Nanobody mutations against the carrier domain of pynA

The target was the carrier domain of pynA, a hybrid PKS-NRPS synthetase from Aspergillus niger. Its site was a largely helical surface, with a hydrophobic patch flanked by charged residues.

Target sequence: ERTTLVLSAFIEKVADVLSVSVDSIESANPLSAYGLDSIIAVEFRKWFSRSVGVEIALFDVLGAPSIFALVTKASGLI

Starting nanobody: QVQLQESGGGLVEAGGSLRLSCLGSGLAIRYYNMGWFRQAPGKEREFVASISRTGSSTNYADSVKGRFTISRDNAKNTVYLQMSSLKPEDTAVYYCAGELRDDGLVWGQGTQVTVSS

The two are predicted to dock like this:
Amino acid sequence: ERTTLVLSAFIEKVADVLSVSVDSIESANPLSAYGLDSIIAVEFRKWFSRSVGVEIALFDVLGAPSIFALVTKASGLI
Amino acid sequence: QVQLQESGGGLVEAGGSLRLSCLGSGLAIRYYNMGWFRQAPGKEREFVASISRTGSSTNYADSVKGRFTISRDNAKNTVYLQMSSLKPEDTAVYYCAGELRDDGLVWGQGTQVTVSS
Repeated sequence: ERTTLVLSAFIEKVADVLSVSVDSIESANPLSAYGLDSIIAVEFRKWFSRSVGVEIALFDVLGAPSIFALVTKASGLI
Repeated sequence: QVQLQESGGGLVEAGGSLRLSCLGSGLAIRYYNMGWFRQAPGKEREFVASISRTGSSTNYADSVKGRFTISRDNAKNTVYLQMSSLKPEDTAVYYCAGELRDDGLVWGQGTQVTVSS
């Protein structure tokens, strides 16, 4: 499914940007659990724009209660 | 020039309430998603709450869910943060921010909230 594909790709992007292993990332956790800041949040917004083709608000990246919730919101905008 | 002006901070006892206001003195806030952040001494600035430009969507940090409510009144060009059940851990400088379309952020100058036990 699109949501599952986006989730997998985003988790790889999170691992790359935040220098953590893919296996350590739980989609039920917020990005803040892995060291998110506003500069990194811009990188993720740009990734959604370039790679998924959707425009996610910066404050949605910063404030999403979980990685899964953020990806679900982004997938609903496709 | 100051584009966002926070007010309403002060000293309050634990369990008390405060309402913070953020006036868009140089910014028409109806065009922007708006948020509140806070910074305690020796810590990094952290996200507290956000509200979409229409008010249809809000986000809250887990540490404030159920206690804080963000709202906006576009006619008054103001964003509010209603804080209740305050804890000493909520002590911080609270900043209003606006999300510009080009990934820029506009910040206010901050208002101090001090929660005593």

Numbering is sequential along each chain and follows no antibody scheme. All structures and binding effects here are model predictions, and experiments might show otherwise.

At the start, the binder's framework residues Phe37 and Phe47 and its CDR2 residues Ser50 and Asn59 met the target between Phe59 and Gly63. CDR3 reached target Val42, Arg45 and Ala57 to Phe59. Each round was compared with the parent sequence, the best design up to that point.

In round 1, mutating Glu99 to Arg and Leu105 to Asp in CDR3 was predicted to make the complex form less readily. Both original residues had packed against target Leu58 and Phe59, and Glu99 had hydrogen-bonded to their backbone. The variant had no reliable pose. Losing those bonds or burying a new charge could each explain this.

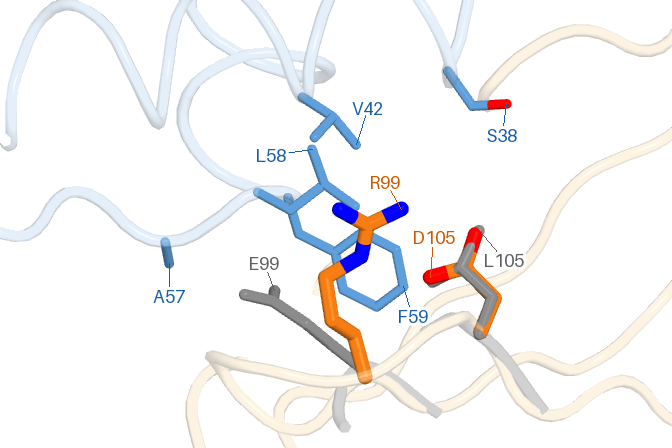
Glu99 to Arg and Leu105 to Asp overlaid on the parent pose near target Leu58 and Phe59, with old side chains gray, new ones orange and target residues blue. The close-ups each come from a single predicted structure, whose polar contacts are dashed; the text goes by what most predictions agree on, which may be fewer bonds.

For round 2's Asp103 to Thr variant, predicted affinity fell. This CDR3 aspartate had lain against target Val42 and formed a salt bridge with Arg45. Neutral threonine cannot supply that charge, which may be why the binding mode became uncertain.

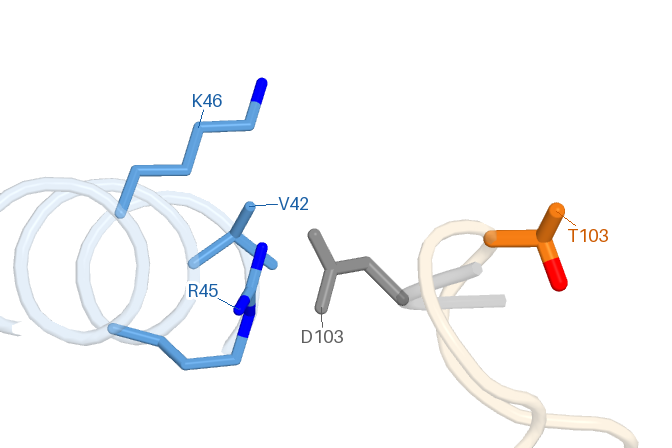
Asp103 to Thr overlaid on the parent pose, with target Val42, Arg45 and Lys46.

Round 3, Gly35 to Tyr in CDR1, brought a predicted loss in complex formation. The glycine had only grazed target Phe59, and the variant could not be placed with confidence. A large ring probably crowded the space that Phe59 occupied.

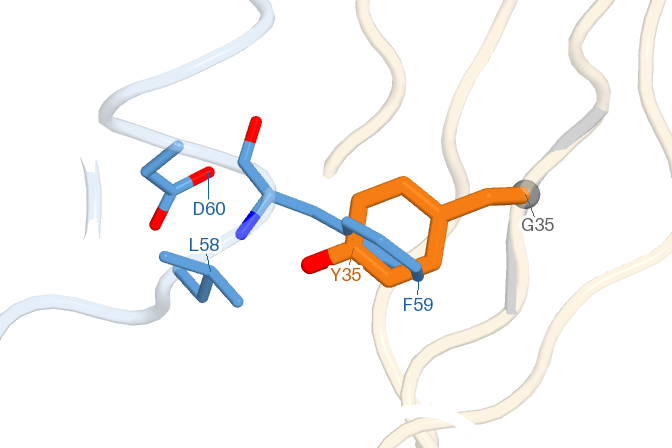
Gly35 to Tyr overlaid on the parent pose, with target Leu58, Phe59 and Asp60.

With Leu105 to Met in round 4, the complex was expected to form about as readily. Methionine, similarly sized and hydrophobic, covered target Leu58 and Phe59 just as leucine had. The parent sequence was retained.

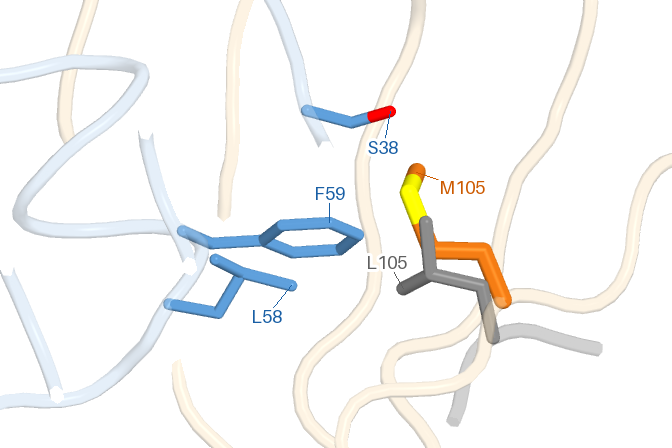
Leu105 to Met beside target Ser38, Leu58 and Phe59.

For round 5's Ala97 to Arg variant, modelled affinity dropped. The alanine, at the base of CDR3, had brushed target Phe59, and arginine left no dependable pose. A long, charged side chain likely fitted poorly beside that ring.

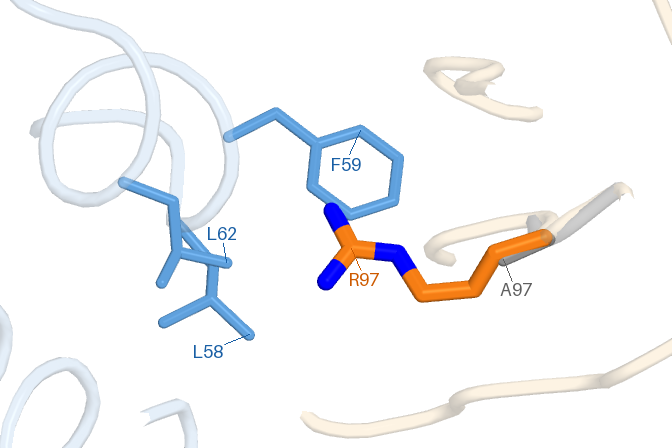
Ala97 to Arg overlaid on the parent pose, with target Leu58, Phe59 and Leu62.

Round 6, Tyr31 to Asn in CDR1, gave a predicted gain in complex formation. Neither residue touched the target steadily, and binder Glu99 lost its packing against target Ala57, so the contacts did not explain the result. The variant became the parent sequence.

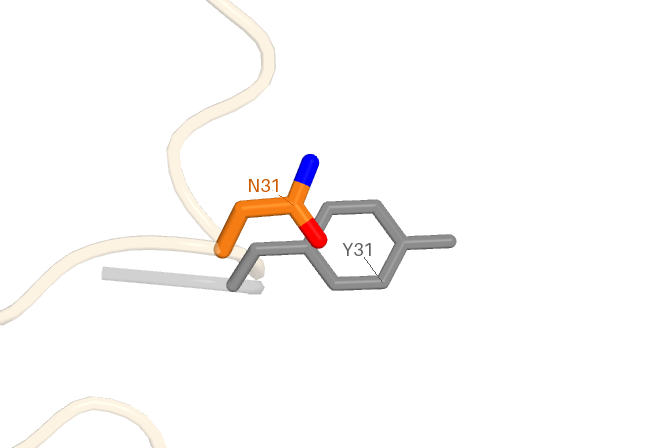
Tyr31 to Asn, with no target residue near enough to draw.

With Arg101 to Gly in round 7, the complex was predicted to form less readily. This CDR3 arginine had no lasting target contact, yet the variant's pose was uncertain. Glycine's flexibility may have changed how the loop sat in this parent sequence.

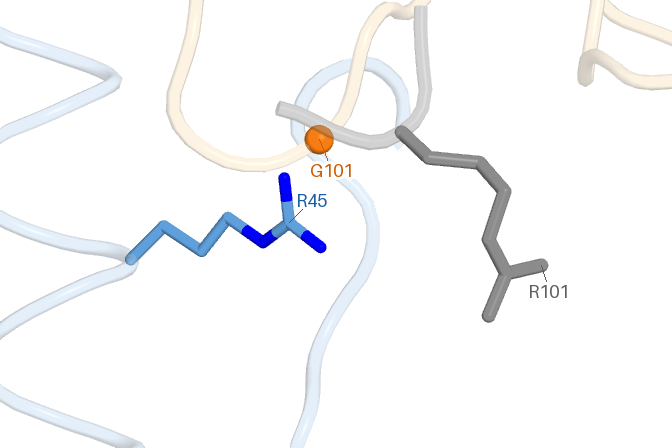
Arg101 to Gly near target Arg45.

For round 8's Asn33 to Gly and Glu99 to Tyr variant, predicted affinity fell sharply. Asn33 in CDR1 had rested on target Phe59, while Glu99 had bonded to the backbone of target Leu58 and Phe59. No convincing pose remained. Both mutations altered the surroundings of the same ring, and their effects could not be separated.

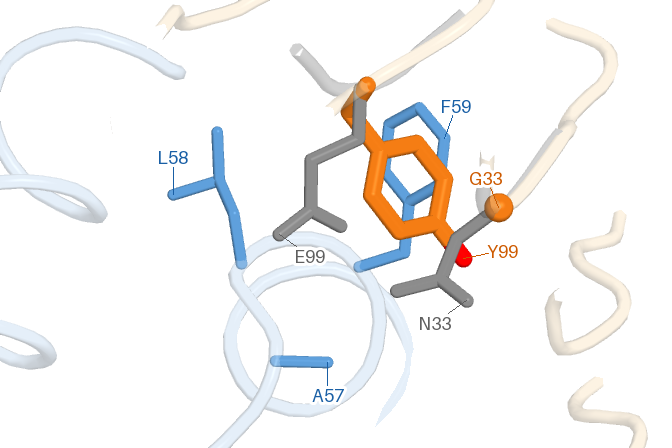
Asn33 to Gly and Glu99 to Tyr overlaid on the parent pose, with target Ala57, Leu58 and Phe59.

Round 9, Gly35 to Asn with Asp103 to Tyr, produced a large predicted loss in complex formation. The pair added bulk beside target Phe59 and removed the charge that had paired with target Arg45. Either might account for the lack of a settled pose.

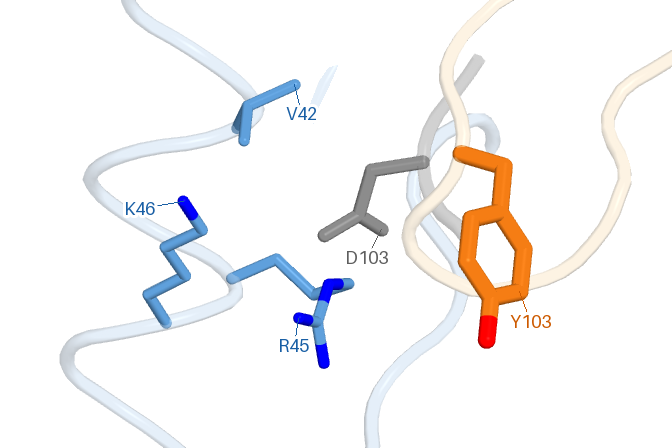
Asp103 to Tyr overlaid on the parent pose, with target Val42, Arg45 and Lys46.

With Glu99 to Leu in round 10, the complex was expected to form far less readily, and its arrangement was unclear. Leucine could in principle pack against target Leu58 and Phe59, but its side chain cannot hydrogen-bond to their backbone. This lone mutation suggested that glutamate's polar tip mattered.

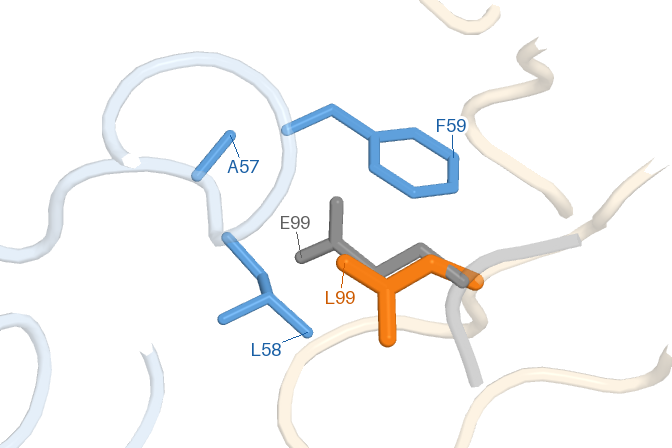
Glu99 to Leu overlaid on the parent pose, with target Ala57, Leu58 and Phe59.

For round 11's Ser57 to Glu and Leu105 to Phe variant, predicted affinity rose sharply. In CDR2, serine had only skimmed target Asp60 and Lys73, whereas glutamate formed a salt bridge with Lys73 despite the like charge of Asp60 nearby. Phe105 kept leucine's contacts with target Leu58 and Phe59 and also reached Leu62.

Elsewhere, binder Phe47 gained packing on target Phe59, binder Asn59 bonded to that residue's backbone, and binder Glu99 regained target Ala57. The charge pair and fuller hydrophobic cover may both have helped, but neither was tested alone. Both mutations entered the parent sequence.

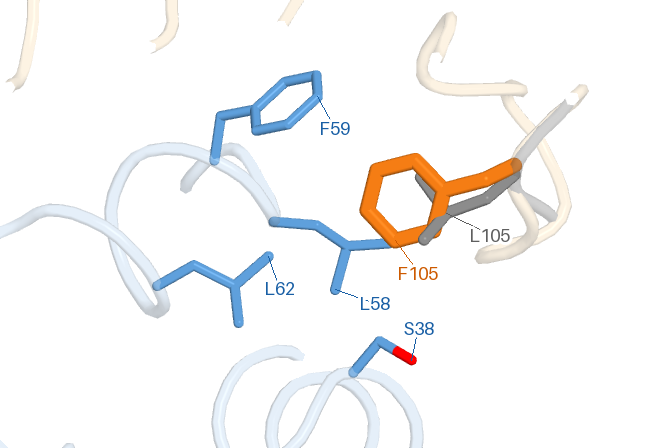
Leu105 to Phe beside target Ser38, Leu58, Phe59 and Leu62.

Round 12, Asn33 to Tyr with Phe105 to Leu, meant a large predicted loss in complex formation and left no trustworthy pose. It removed the ring that had spanned target Leu58, Phe59 and Leu62, and enlarged another residue resting on Phe59. Thinner packing, crowding or both could have been responsible.

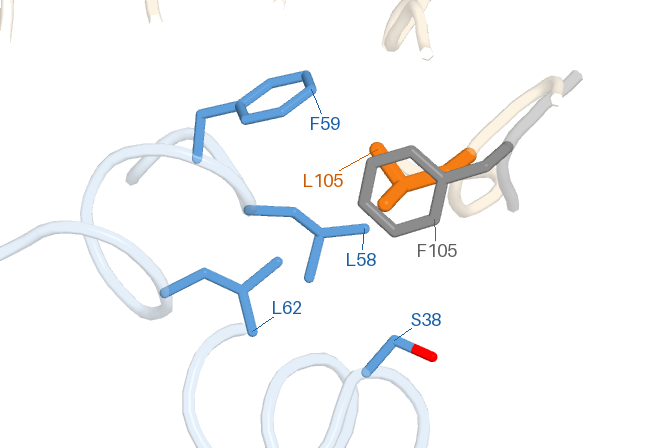
Phe105 to Leu beside target Ser38, Leu58, Phe59 and Leu62.

With Met34 to Val and Ala97 to Val in round 13, the complex was predicted to form much less readily. The original CDR1 and CDR3 residues had lain just within reach of target Phe59, and the variant's placement was doubtful. The branched valines may have disturbed the binder's own packing beneath that ring.

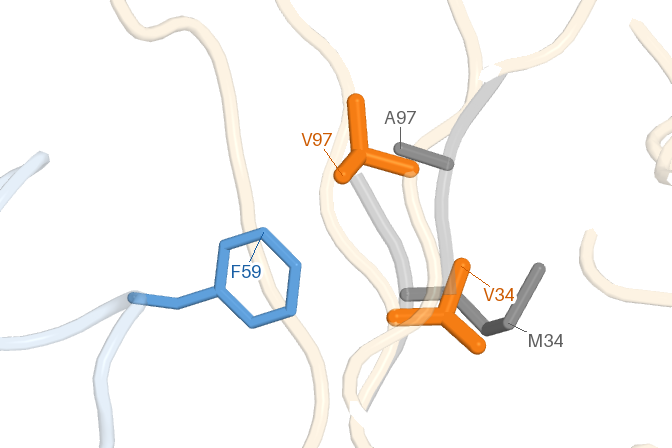
Met34 to Val and Ala97 to Val near target Phe59.

For round 14's Glu99 to Phe variant, computed affinity fell steeply. Glutamate had contacted target Ala57, Leu58 and Phe59, while phenylalanine yielded no clear binding mode. As with leucine, a hydrophobic side chain apparently could not make up for the lost backbone hydrogen bonds.

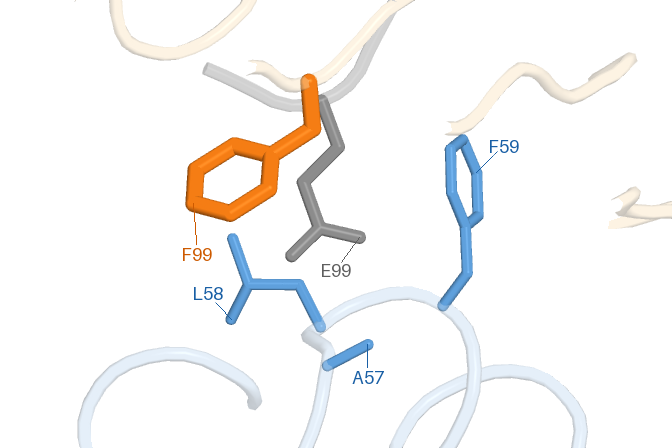
Glu99 to Phe overlaid on the parent pose, with target Ala57, Leu58 and Phe59.

Round 15, Gly35 to Pro, caused a large predicted loss in complex formation, without a reliable pose. Like tyrosine and asparagine, proline probably took up room that glycine had left for target Phe59, and it may also have strained the binder's backbone.

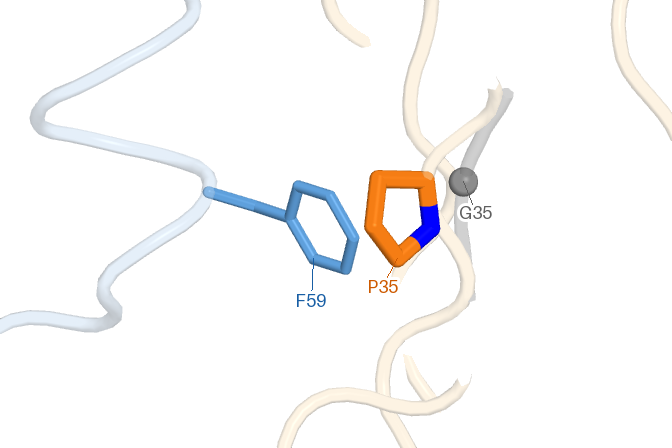
Gly35 to Pro overlaid on the parent pose, with target Phe59.

With Gly104 to Asn in round 16, the complex was expected to form about as readily. Both residues made only glancing contact with target Leu58, suggesting that this CDR3 position had room but little to grip. The parent sequence stayed unchanged.

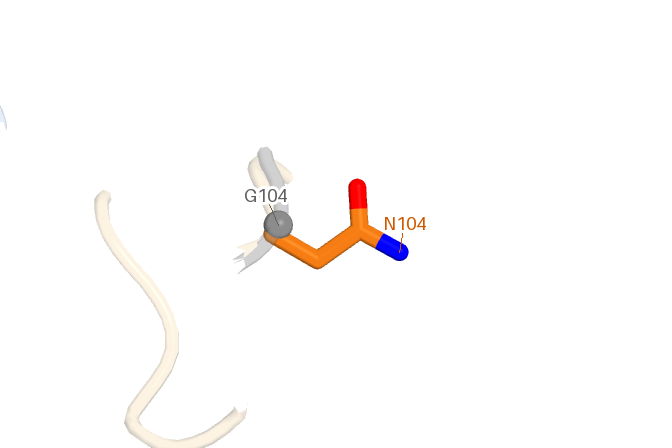
Gly104 to Asn, with no target residue close enough to show.

For round 17's Arg101 to Gly variant, predicted affinity rose greatly. Where arginine had made no steady contact, glycine lightly touched target Val42, Arg45 and Leu58. Binder Asp103 let go of Val42 and Arg45, while binder Asp102 took over the Arg45 salt bridge and packed against target Lys46. Binder Phe37 also reached target Ser38.

Glycine seemingly let the loop rearrange. The same mutation had lowered predicted affinity in round 7, before Glu57 and Phe105 were present, so its benefit appeared to depend on one or both. It was kept.

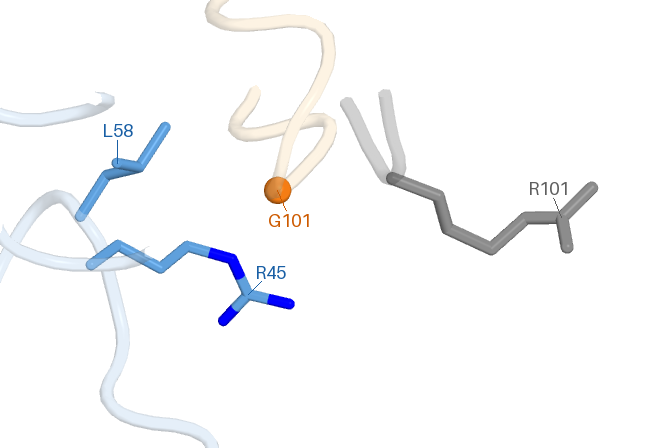
Arg101 to Gly beside target Arg45 and Leu58.

The round 17 variant was the best overall, carrying Tyr31 to Asn, Ser57 to Glu, Arg101 to Gly and Leu105 to Phe. Its modelled interface was confident, and its predicted binding was far better than the starting nanobody's.

Final sequence: QVQLQESGGGLVEAGGSLRLSCLGSGLAIRNYNMGWFRQAPGKEREFVASISRTGSETNYADSVKGRFTISRDNAKNTVYLQMSSLKPEDTAVYYCAGELGDDGFVWGQGTQVTVSS

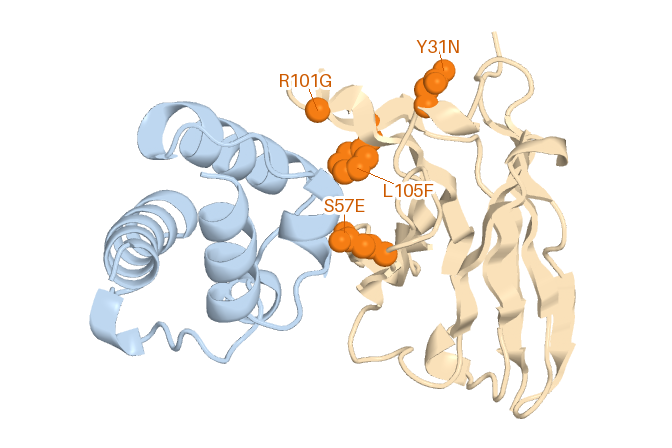
The whole final complex, with the target pale blue, the binder pale orange and side chains that differ from the start as orange spheres.

Overall, the predictions favored enclosing target Phe59 and its neighbors Leu58 and Leu62 with aromatic rings at binder positions 37, 47 and 105, with Asn33 and Ser50 alongside and small residues at 35 and 97. They favored polar partners for the target backbone, supplied by binder Glu99 and Asn59, the latter also bonding to target Asp60. At the edges, they favored a CDR3 aspartate facing target Arg45 and, together with Phe105, a glutamate at binder position 57 facing target Lys73. Glycine at binder position 101 was favored only once that pair was present. The changes to avoid, by these predictions, were replacing binder Glu99, adding bulk at binder positions 35 or 97, and leaving target Arg45 without an acidic partner.